# Reshaping a minibinder for a Promicromonospora citrea protein

The target is a DUF7674 domain-containing protein from Promicromonospora citrea: MNSAERTVVDLVREIPYFEDVLLAHSFAPDVVLPHVFFSLVLEEVMADFNSSANSFDRAALFAFLERCLAGRQEEVVEVVTTSFIDDLPWPGQEGEEIVDELPPLLAEEYRRSHSTG

The starting design is a 64-residue minibinder: MSEEEEEEEKMLKSIKERFPEYSAMVMILLYRLRNNDLDEEIREKAMRFIEFMIEKMERLLKQL

Co-folded model of the target and the binder:
């Protein structure tokens, strides 16, 4: 199991709310698809944010992702960047206010990927 | 290697890693929907995930 796959398992362990996301796309018990997983996490986060449901601890999720970036493992940084951060709303799109909740490393990466244009 | 070539190589590597995952997920969910292998509640969620994965694949293709 590579570091990105291990990170998925660690996230579900720390934030059990996302266990259903892992189970929904894992038809074989030992298959983990990190890019799918983090993409679906983003979808759940934005749906929850836009509906104000407050179904899980969003600050804990962002703290977890911040640690992923701080760890600087290439595979982990790549999946968090490409499958979560890059797909956050652009300025002017629905839910852009969630960007105000990002810790420093996530915020820096958001600005890097959303700065051109 | 120039800065532009490094960025292009990184983008192509990322597409090569992501596209098969999105495609695999779509195929698995379509198979389960066709076989009526999901209850009604999960069935609606599966359709939403398929649409989302297709959007992700379309965005990747536009980068090529």
């Amino acid at each position: 199991m590579n570091s990105a796959e291990r990170t998925v398992v660690d996230l579900v362990r720390e934030i059990p709310y996302f266990e259903d996301v892992l189970l929904a796309h894992s038809f074989a018990p030992d298959v983990v698809l990190p890019h799918v997983f983090f993409s679906l996490v983003l979808e759940e986060v934005m749906a929850d944010f836009n509906s104000s449901a407050n179904s899980f601890d969003r600050a804990a999720l962002f703290a977890f992702l911040e640690r992923c970036l701080a760890g600087r493992q290439e595979e982990v940084v790549e999946v968090v960047t490409t499958s979560f951060i890059d797909d956050l709303p652009w300025p002017g799109q629905e839910g852009e206010e969630i960007v105000d909740e990002l810790p420093p490393l996530l915020a820096e990466e958001y600005r890097r990927s959303h700065s051109t244009g | 290697m120039s800065e532009e070539e490094e960025e292009e190589e990184k983008m192509l590597k990322s597409i090569k890693e992501r596209f098969p995952e999105y495609s695999a997920m779509v195929m698995i969910l379509l198979y389960r929907l066709r076989n009526n292998d999901l209850d009604e509640e999960i069935r609606e969620k599966a359709m939403r995930f398929i649409e989302f994965m297709i959007e992700k694949m379309e965005r990747l293709l536009k980068q090529l």

The binder lays two helices across a largely helical site. There the target offers hydrophobic side chains, including Phe27, Leu33, Val36 and Leu40, alongside His35 and the acidic Glu43, Glu78 and Asp87. All structures and binding effects here are computed, and would need experiments to confirm them.

Each mutant is made from, and compared with, the best design so far, called the template.

## E21Q

The first mutant is E21Q, and it is predicted to bind more loosely than the template. The binder's Glu21, in helix 1, rests against target Leu33 and His35 and hydrogen-bonds to the backbone of His35 and Val36. Glutamine has a similar shape but no charge, and leaves the binding pose uncertain. A carboxylate may be the better partner for those backbone amides.

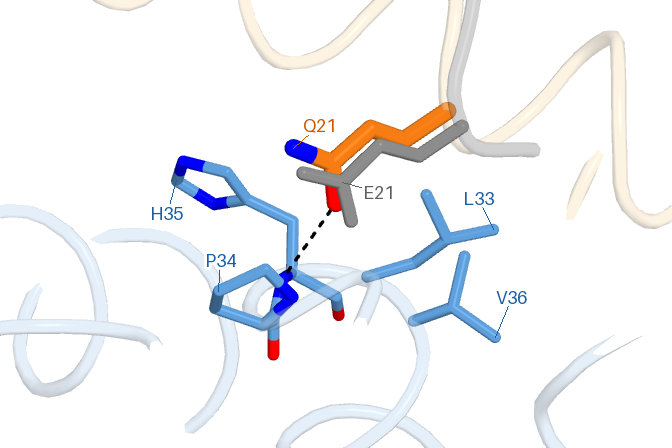
E21Q, with the old side chain in gray, the new one in orange, and target Leu33, Pro34, His35 and Val36 in blue. Dashes in these pictures mark polar contacts in a single prediction; the text goes by what most predictions agree on, which may be fewer bonds.

## F49I

Predicted affinity after F49I is greatly improved. In helix 2, the binder's Phe49 and its replacement both lie against target Leu40. Elsewhere, binder Leu29 loses contact with target Phe27, and binder Arg48 loses its salt bridge to target Glu43. These contacts don't explain the gain, though the smaller side chain may fit more comfortably. This mutant becomes the template.

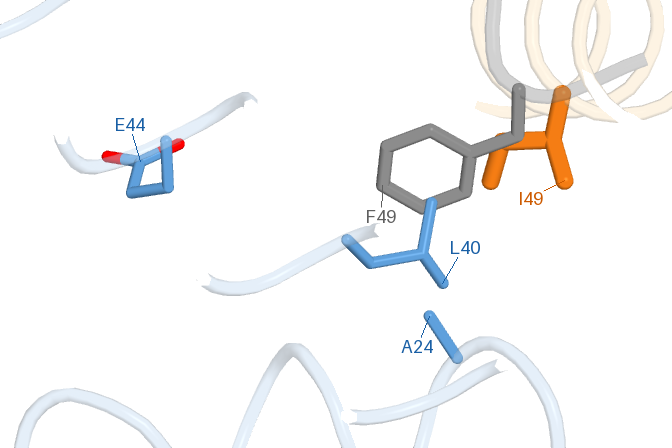
F49I beside target Ala24, Leu40 and Glu44.

## E21Y

E21Y likely makes binding much looser than the template's. The binder gives up Glu21's backbone hydrogen bonds, plus one it makes to target His35 in this template, and no reliable pose emerges. An aromatic ring probably cannot reproduce that compact polar arrangement.

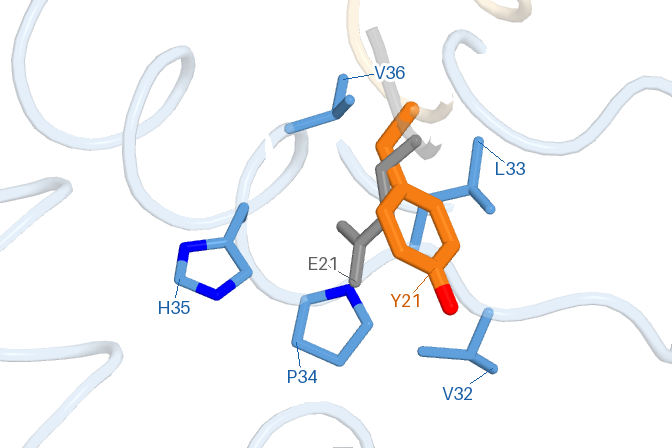
E21Y near the target stretch from Val32 to Val36.

## N36M

N36M yields a binder expected to grip about as firmly as the template. The binder's Asn36, in the loop between the helices, has no lasting partner, whereas methionine reaches target Phe27. Binder Glu21 meanwhile loses a hydrogen bond to target His35, perhaps offsetting the new contact. The substitution is not kept.

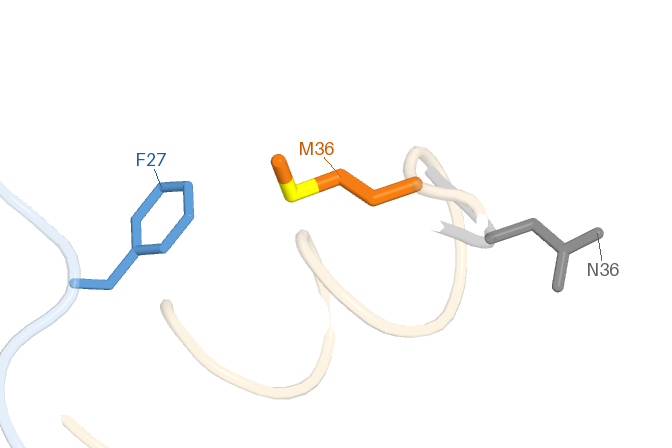
N36M near target Phe27, with the old binder laid onto the new pose.

## E21S

E21S, applied to the template, gives a looser binder in the prediction. Serine only grazes target Leu33, His35 and Val36. Its hydroxyl can form hydrogen bonds, but the side chain seems too short to reach the backbone that glutamate holds.

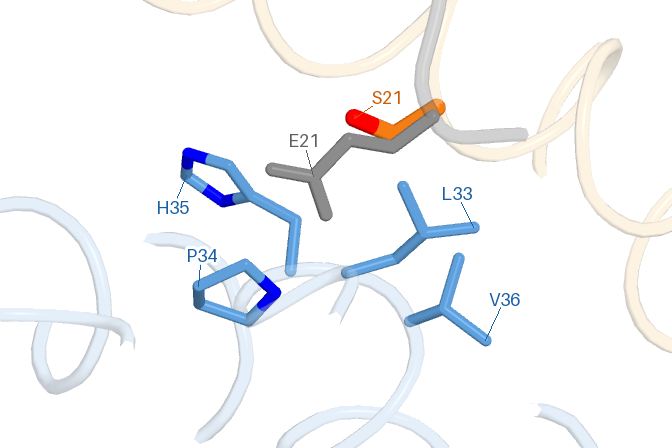
E21S with target Leu33, Pro34, His35 and Val36.

## R18T

Next comes R18T, and the mutant is modelled to bind about as tightly as the template. In helix 1, the binder's Arg18 lies against target His35 and Thr82, while threonine keeps only His35. The binder gains packing on target Phe27 and Ala28 but loses contacts elsewhere, including hydrogen bonds to target Glu78 and His35. The trade appears even, and Arg18 stays.

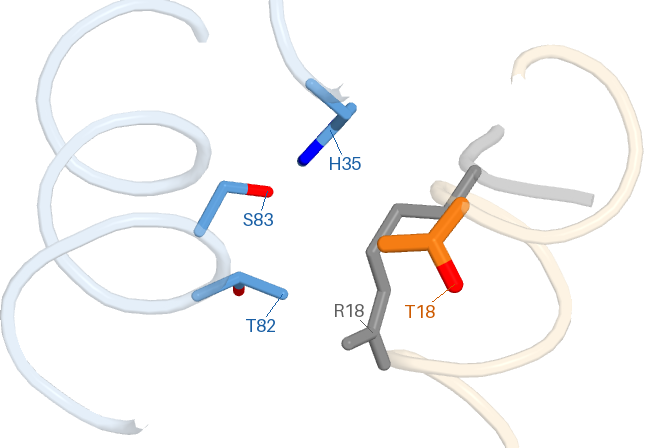
R18T beside target His35, Thr82 and Ser83.

## S14H

Computed affinity after S14H is reduced. The binder's Ser14, in helix 1, hydrogen-bonds to target Glu78; histidine drops that bond and merely brushes target Thr82. Binder Arg18 also loses its contact with that threonine. Since R18T loses the same hydrogen bond at no clear cost, the ring's bulk may be part of the problem.

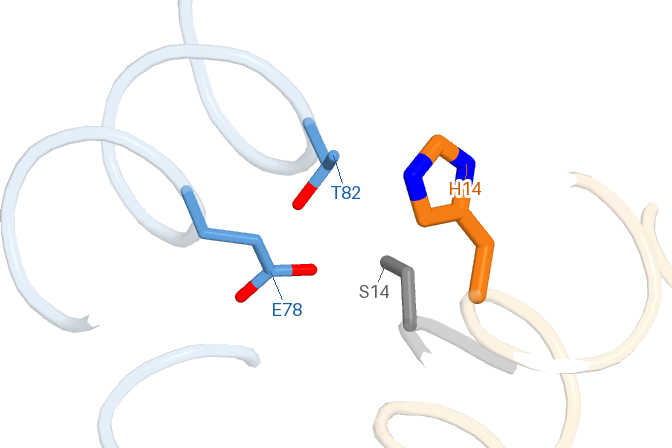
S14H near target Glu78 and Thr82.

## M25L

M25L is predicted to make the binder looser than the template. Its Met25, in helix 1, spans target His25, Leu33 and Val36, but leucine retains only His25. The branched side chain may follow this surface less well than flexible methionine, and a new hydrogen bond from binder Lys56 to target Ser39 apparently does not compensate.

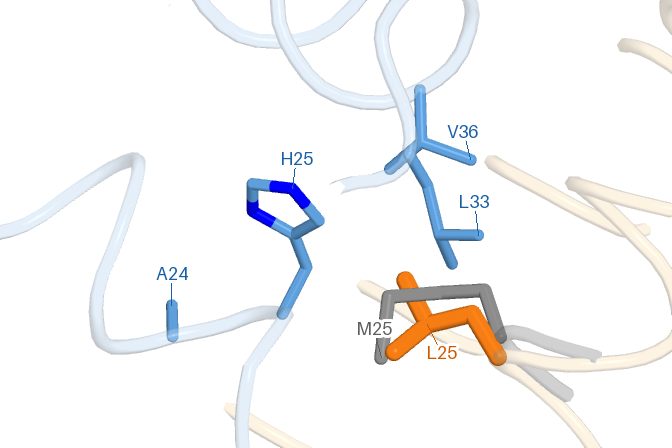
M25L among target Ala24, His25, Leu33 and Val36.

## E21I

E21I yields a binder expected to grip far less firmly, with no dependable pose. Isoleucine's side chain cannot accept hydrogen bonds, so it would presumably cover the backbone of target His35 and Val36 without replacing the partner that glutamate provides.

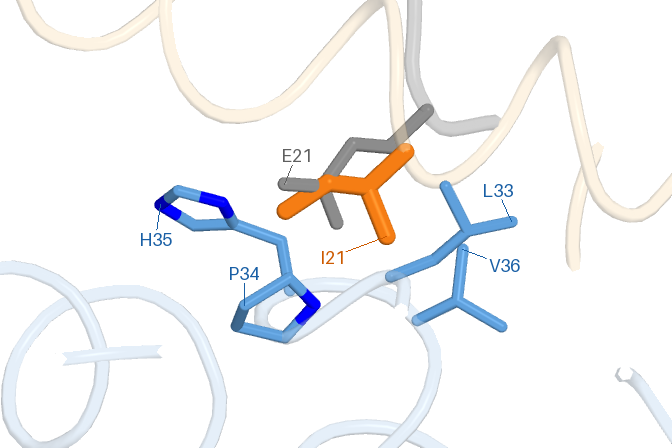
E21I laid onto the earlier design's pose, beside target Leu33, Pro34, His35 and Val36.

## K56E

Applied to the template, K56E weakens predicted binding. The binder's Lys56, in helix 2, forms a salt bridge with target Asp87, and glutamate puts two negative charges together instead. Binder Arg18 picks up a salt bridge to that aspartate, which may soften the penalty.

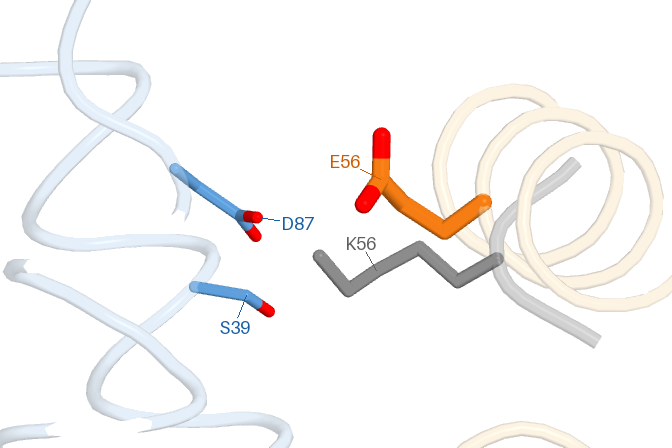
K56E facing target Ser39 and Asp87.

## Y22N

The substitution here is Y22N, and the mutant is computed to be a much looser binder. In helix 1, the binder's Tyr22 sits against target His35 and Val36. With asparagine the complex has no trustworthy arrangement, suggesting that a small amide cannot stand in for the broad ring.

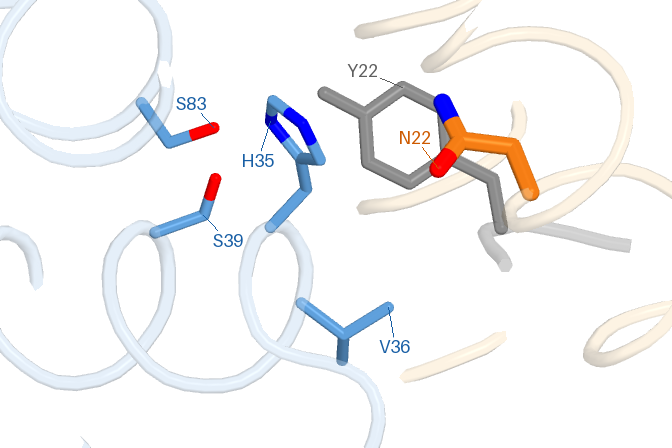
Y22N with target His35, Val36, Ser39 and Ser83.

## K56L

Predicted affinity after K56L is sharply reduced. Leucine cannot make lysine's salt bridge to target Asp87, and the binder's placement becomes uncertain. Both replacements point to a preference for positive charge here, though the contacts don't establish why leucine fares worse than glutamate.

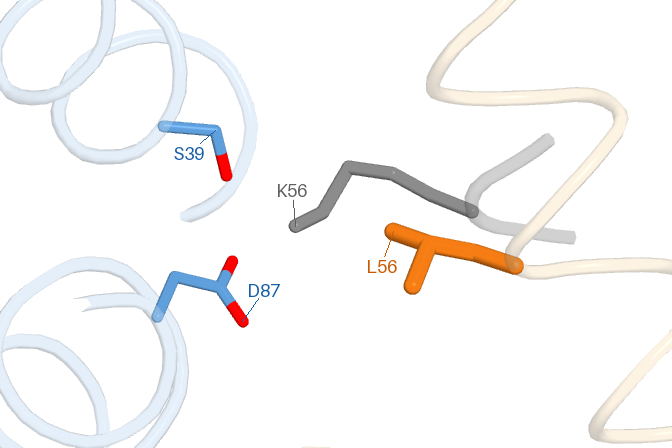
K56L laid onto the earlier design's pose, near target Ser39 and Asp87.

## R32A

R32A likely makes the binder tighter than the template. Its Arg32, in helix 1, only skims target Leu23 and Ser26, while alanine nestles against target Phe27. Binder Leu29 and Leu38 join it on that ring, and binder Ile28 meets target Ala28. Removing a long, charged side chain plausibly lets these hydrophobic surfaces close together. The template now carries F49I/R32A.

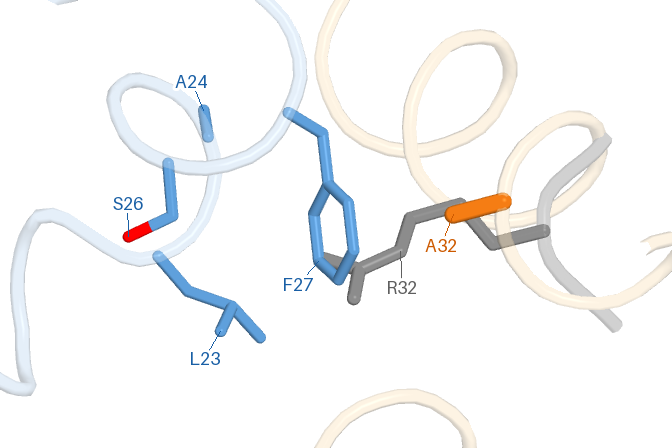
R32A beside target Leu23, Ala24, Ser26 and Phe27.

## I54N

I54N yields a binder modelled to hold on about as firmly as the template. Neither isoleucine nor asparagine makes a persistent target contact from this helix 2 position, which probably explains the indifference. The template keeps Ile54.

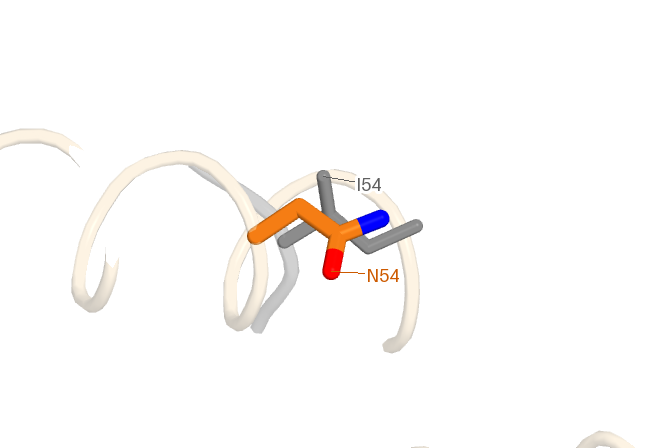
I54N, with no target residue close enough to be drawn.

## Y22F

Y22F, applied to this binder, gives far looser predicted binding and no well-defined pose. Phenylalanine retains the ring of binder Tyr22, which lies against target His35 and Val36, and lacks only the hydroxyl. That group therefore seems important, although no hydrogen bond to the target is seen that would explain why.

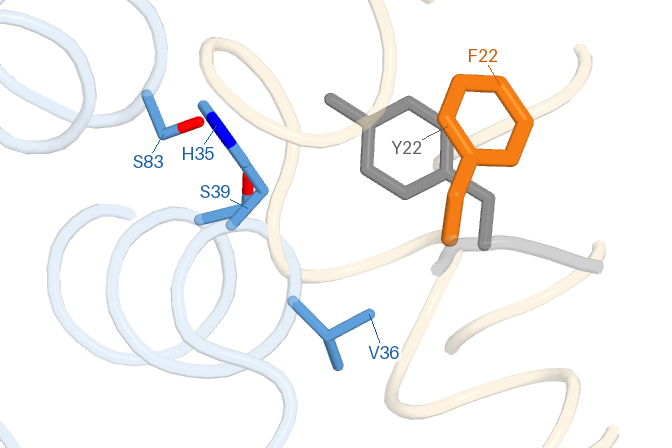
Y22F laid onto the earlier design's pose, with target His35, Val36, Ser39 and Ser83.

## M25Y/I28M/L38F/I49L

This mutant combines M25Y/I28M/L38F/I49L, and is predicted to bind more loosely than the template. Binder Tyr25 keeps methionine's contacts with target Leu33 and Val36, adds Leu40, and hydrogen-bonds to the backbone of Ala24. Binder Met28 adds target Val31 to the existing Ala28 contact. However, binder Phe38 and Leu49 scarcely reach target Phe27 and Leu40, respectively, where their predecessors sit snugly. Those losses may outweigh the gains, but no single substitution can be blamed.

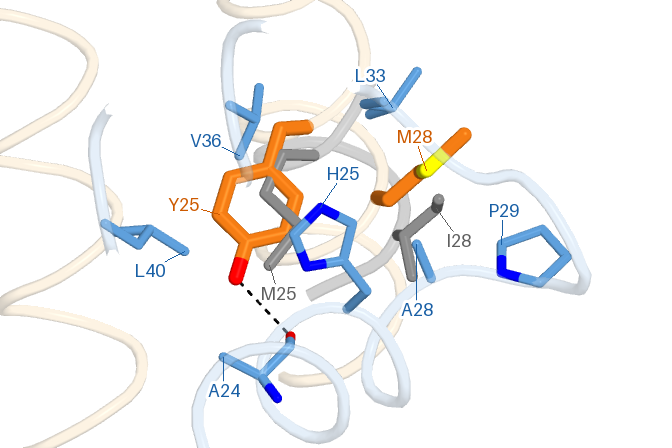
M25Y/I28M near target residues including Ala24, Ala28, Leu33, Val36 and Leu40.

## M53W

Computed affinity after M53W is greatly reduced. The binder's Met53, in helix 2, touches target Val36, and tryptophan extends to Ser39 and Leu40 as well. Yet binder Met25, Ile28 and Leu29 lose their respective contacts with target Leu33, Ala28 and Phe27. The large ring may prop helix 1 away from the surface.

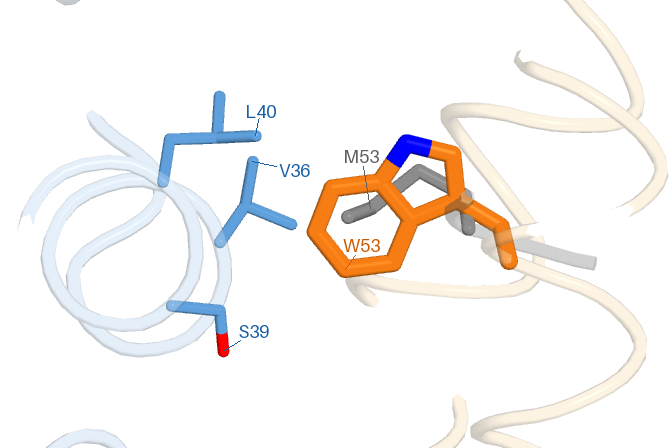
M53W against target Val36, Ser39 and Leu40.

## P20S/M25A/R34K/F52L

P20S/M25A/R34K/F52L is expected to make the binder tighter than the template. Binder positions 20 and 34, in helix 1, have no stable target contact before or after. Binder Ala25 keeps target Val36 but releases Ala24 and Leu33, while binder Leu52, in helix 2, keeps target Glu43 but releases Ser39 and Leu40.

Elsewhere, binder Leu29 and Ser14 gain packing on target Ala24 and Glu78, respectively, and a salt bridge to target Glu74 passes from binder Lys13 to Lys10. Smaller side chains may let the helices settle better, but the four effects cannot be separated. All four substitutions are kept.

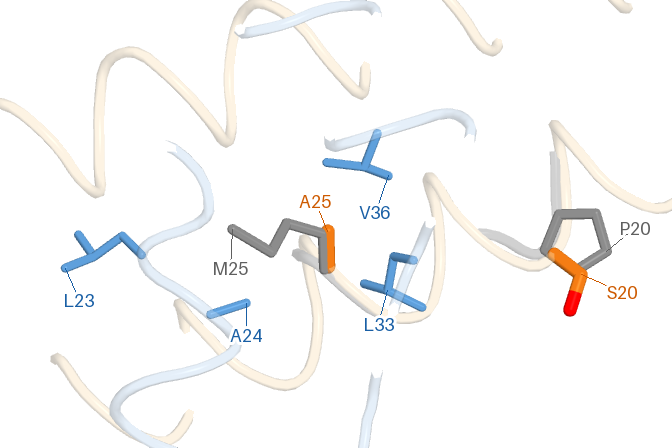
P20S/M25A with target Leu23, Ala24, Leu33 and Val36.

## The final design

The best design carries P20S/M25A/R32A/R34K/F49I/F52L. It is predicted to bind far more tightly than the starting design, with a confidently modelled interface.

Its sequence is: MSEEEEEEEKMLKSIKERFSEYSAAVMILLYALKNNDLDEEIREKAMRIIELMIEKMERLLKQL

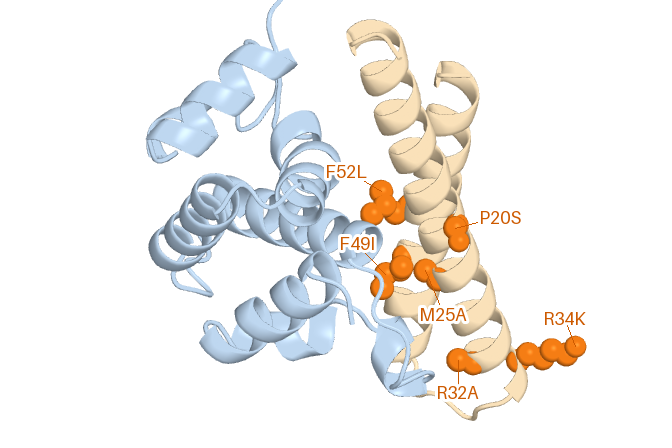
The final complex, with the target in pale blue, the binder in pale orange, and side chains that differ from the start as orange spheres.

## What this target wants from a binder

The predictions favor keeping three binder residues. Glu21 supplies a carboxylate to the backbone of target His35 and Val36, and glutamine, serine, tyrosine and isoleucine all fall short. Tyr22 lies against target Val36, where even phenylalanine is a poor replacement. Lys56 supplies a positive charge opposite target Asp87. At binder position 14, serine is also preferred to histidine beside target Glu78.

Around these, the predictions favor compact hydrophobic packing. Binder Ile49 meets target Leu23 and Leu40, while binder Ala32, Leu29 and Leu38 gather around target Phe27. Binder Ala25 and Leu52 suit the final interface, though they are supported only as part of a combination, and leucine at position 25 does worse than methionine.

The changes to avoid are replacing the binder's Glu21 or Tyr22, removing the positive charge at position 56, and crowding position 53 with tryptophan. Extra contacts from one side chain are a poor guide to predicted affinity here, because a bulky residue can touch more of the target while the binder as a whole fits less well.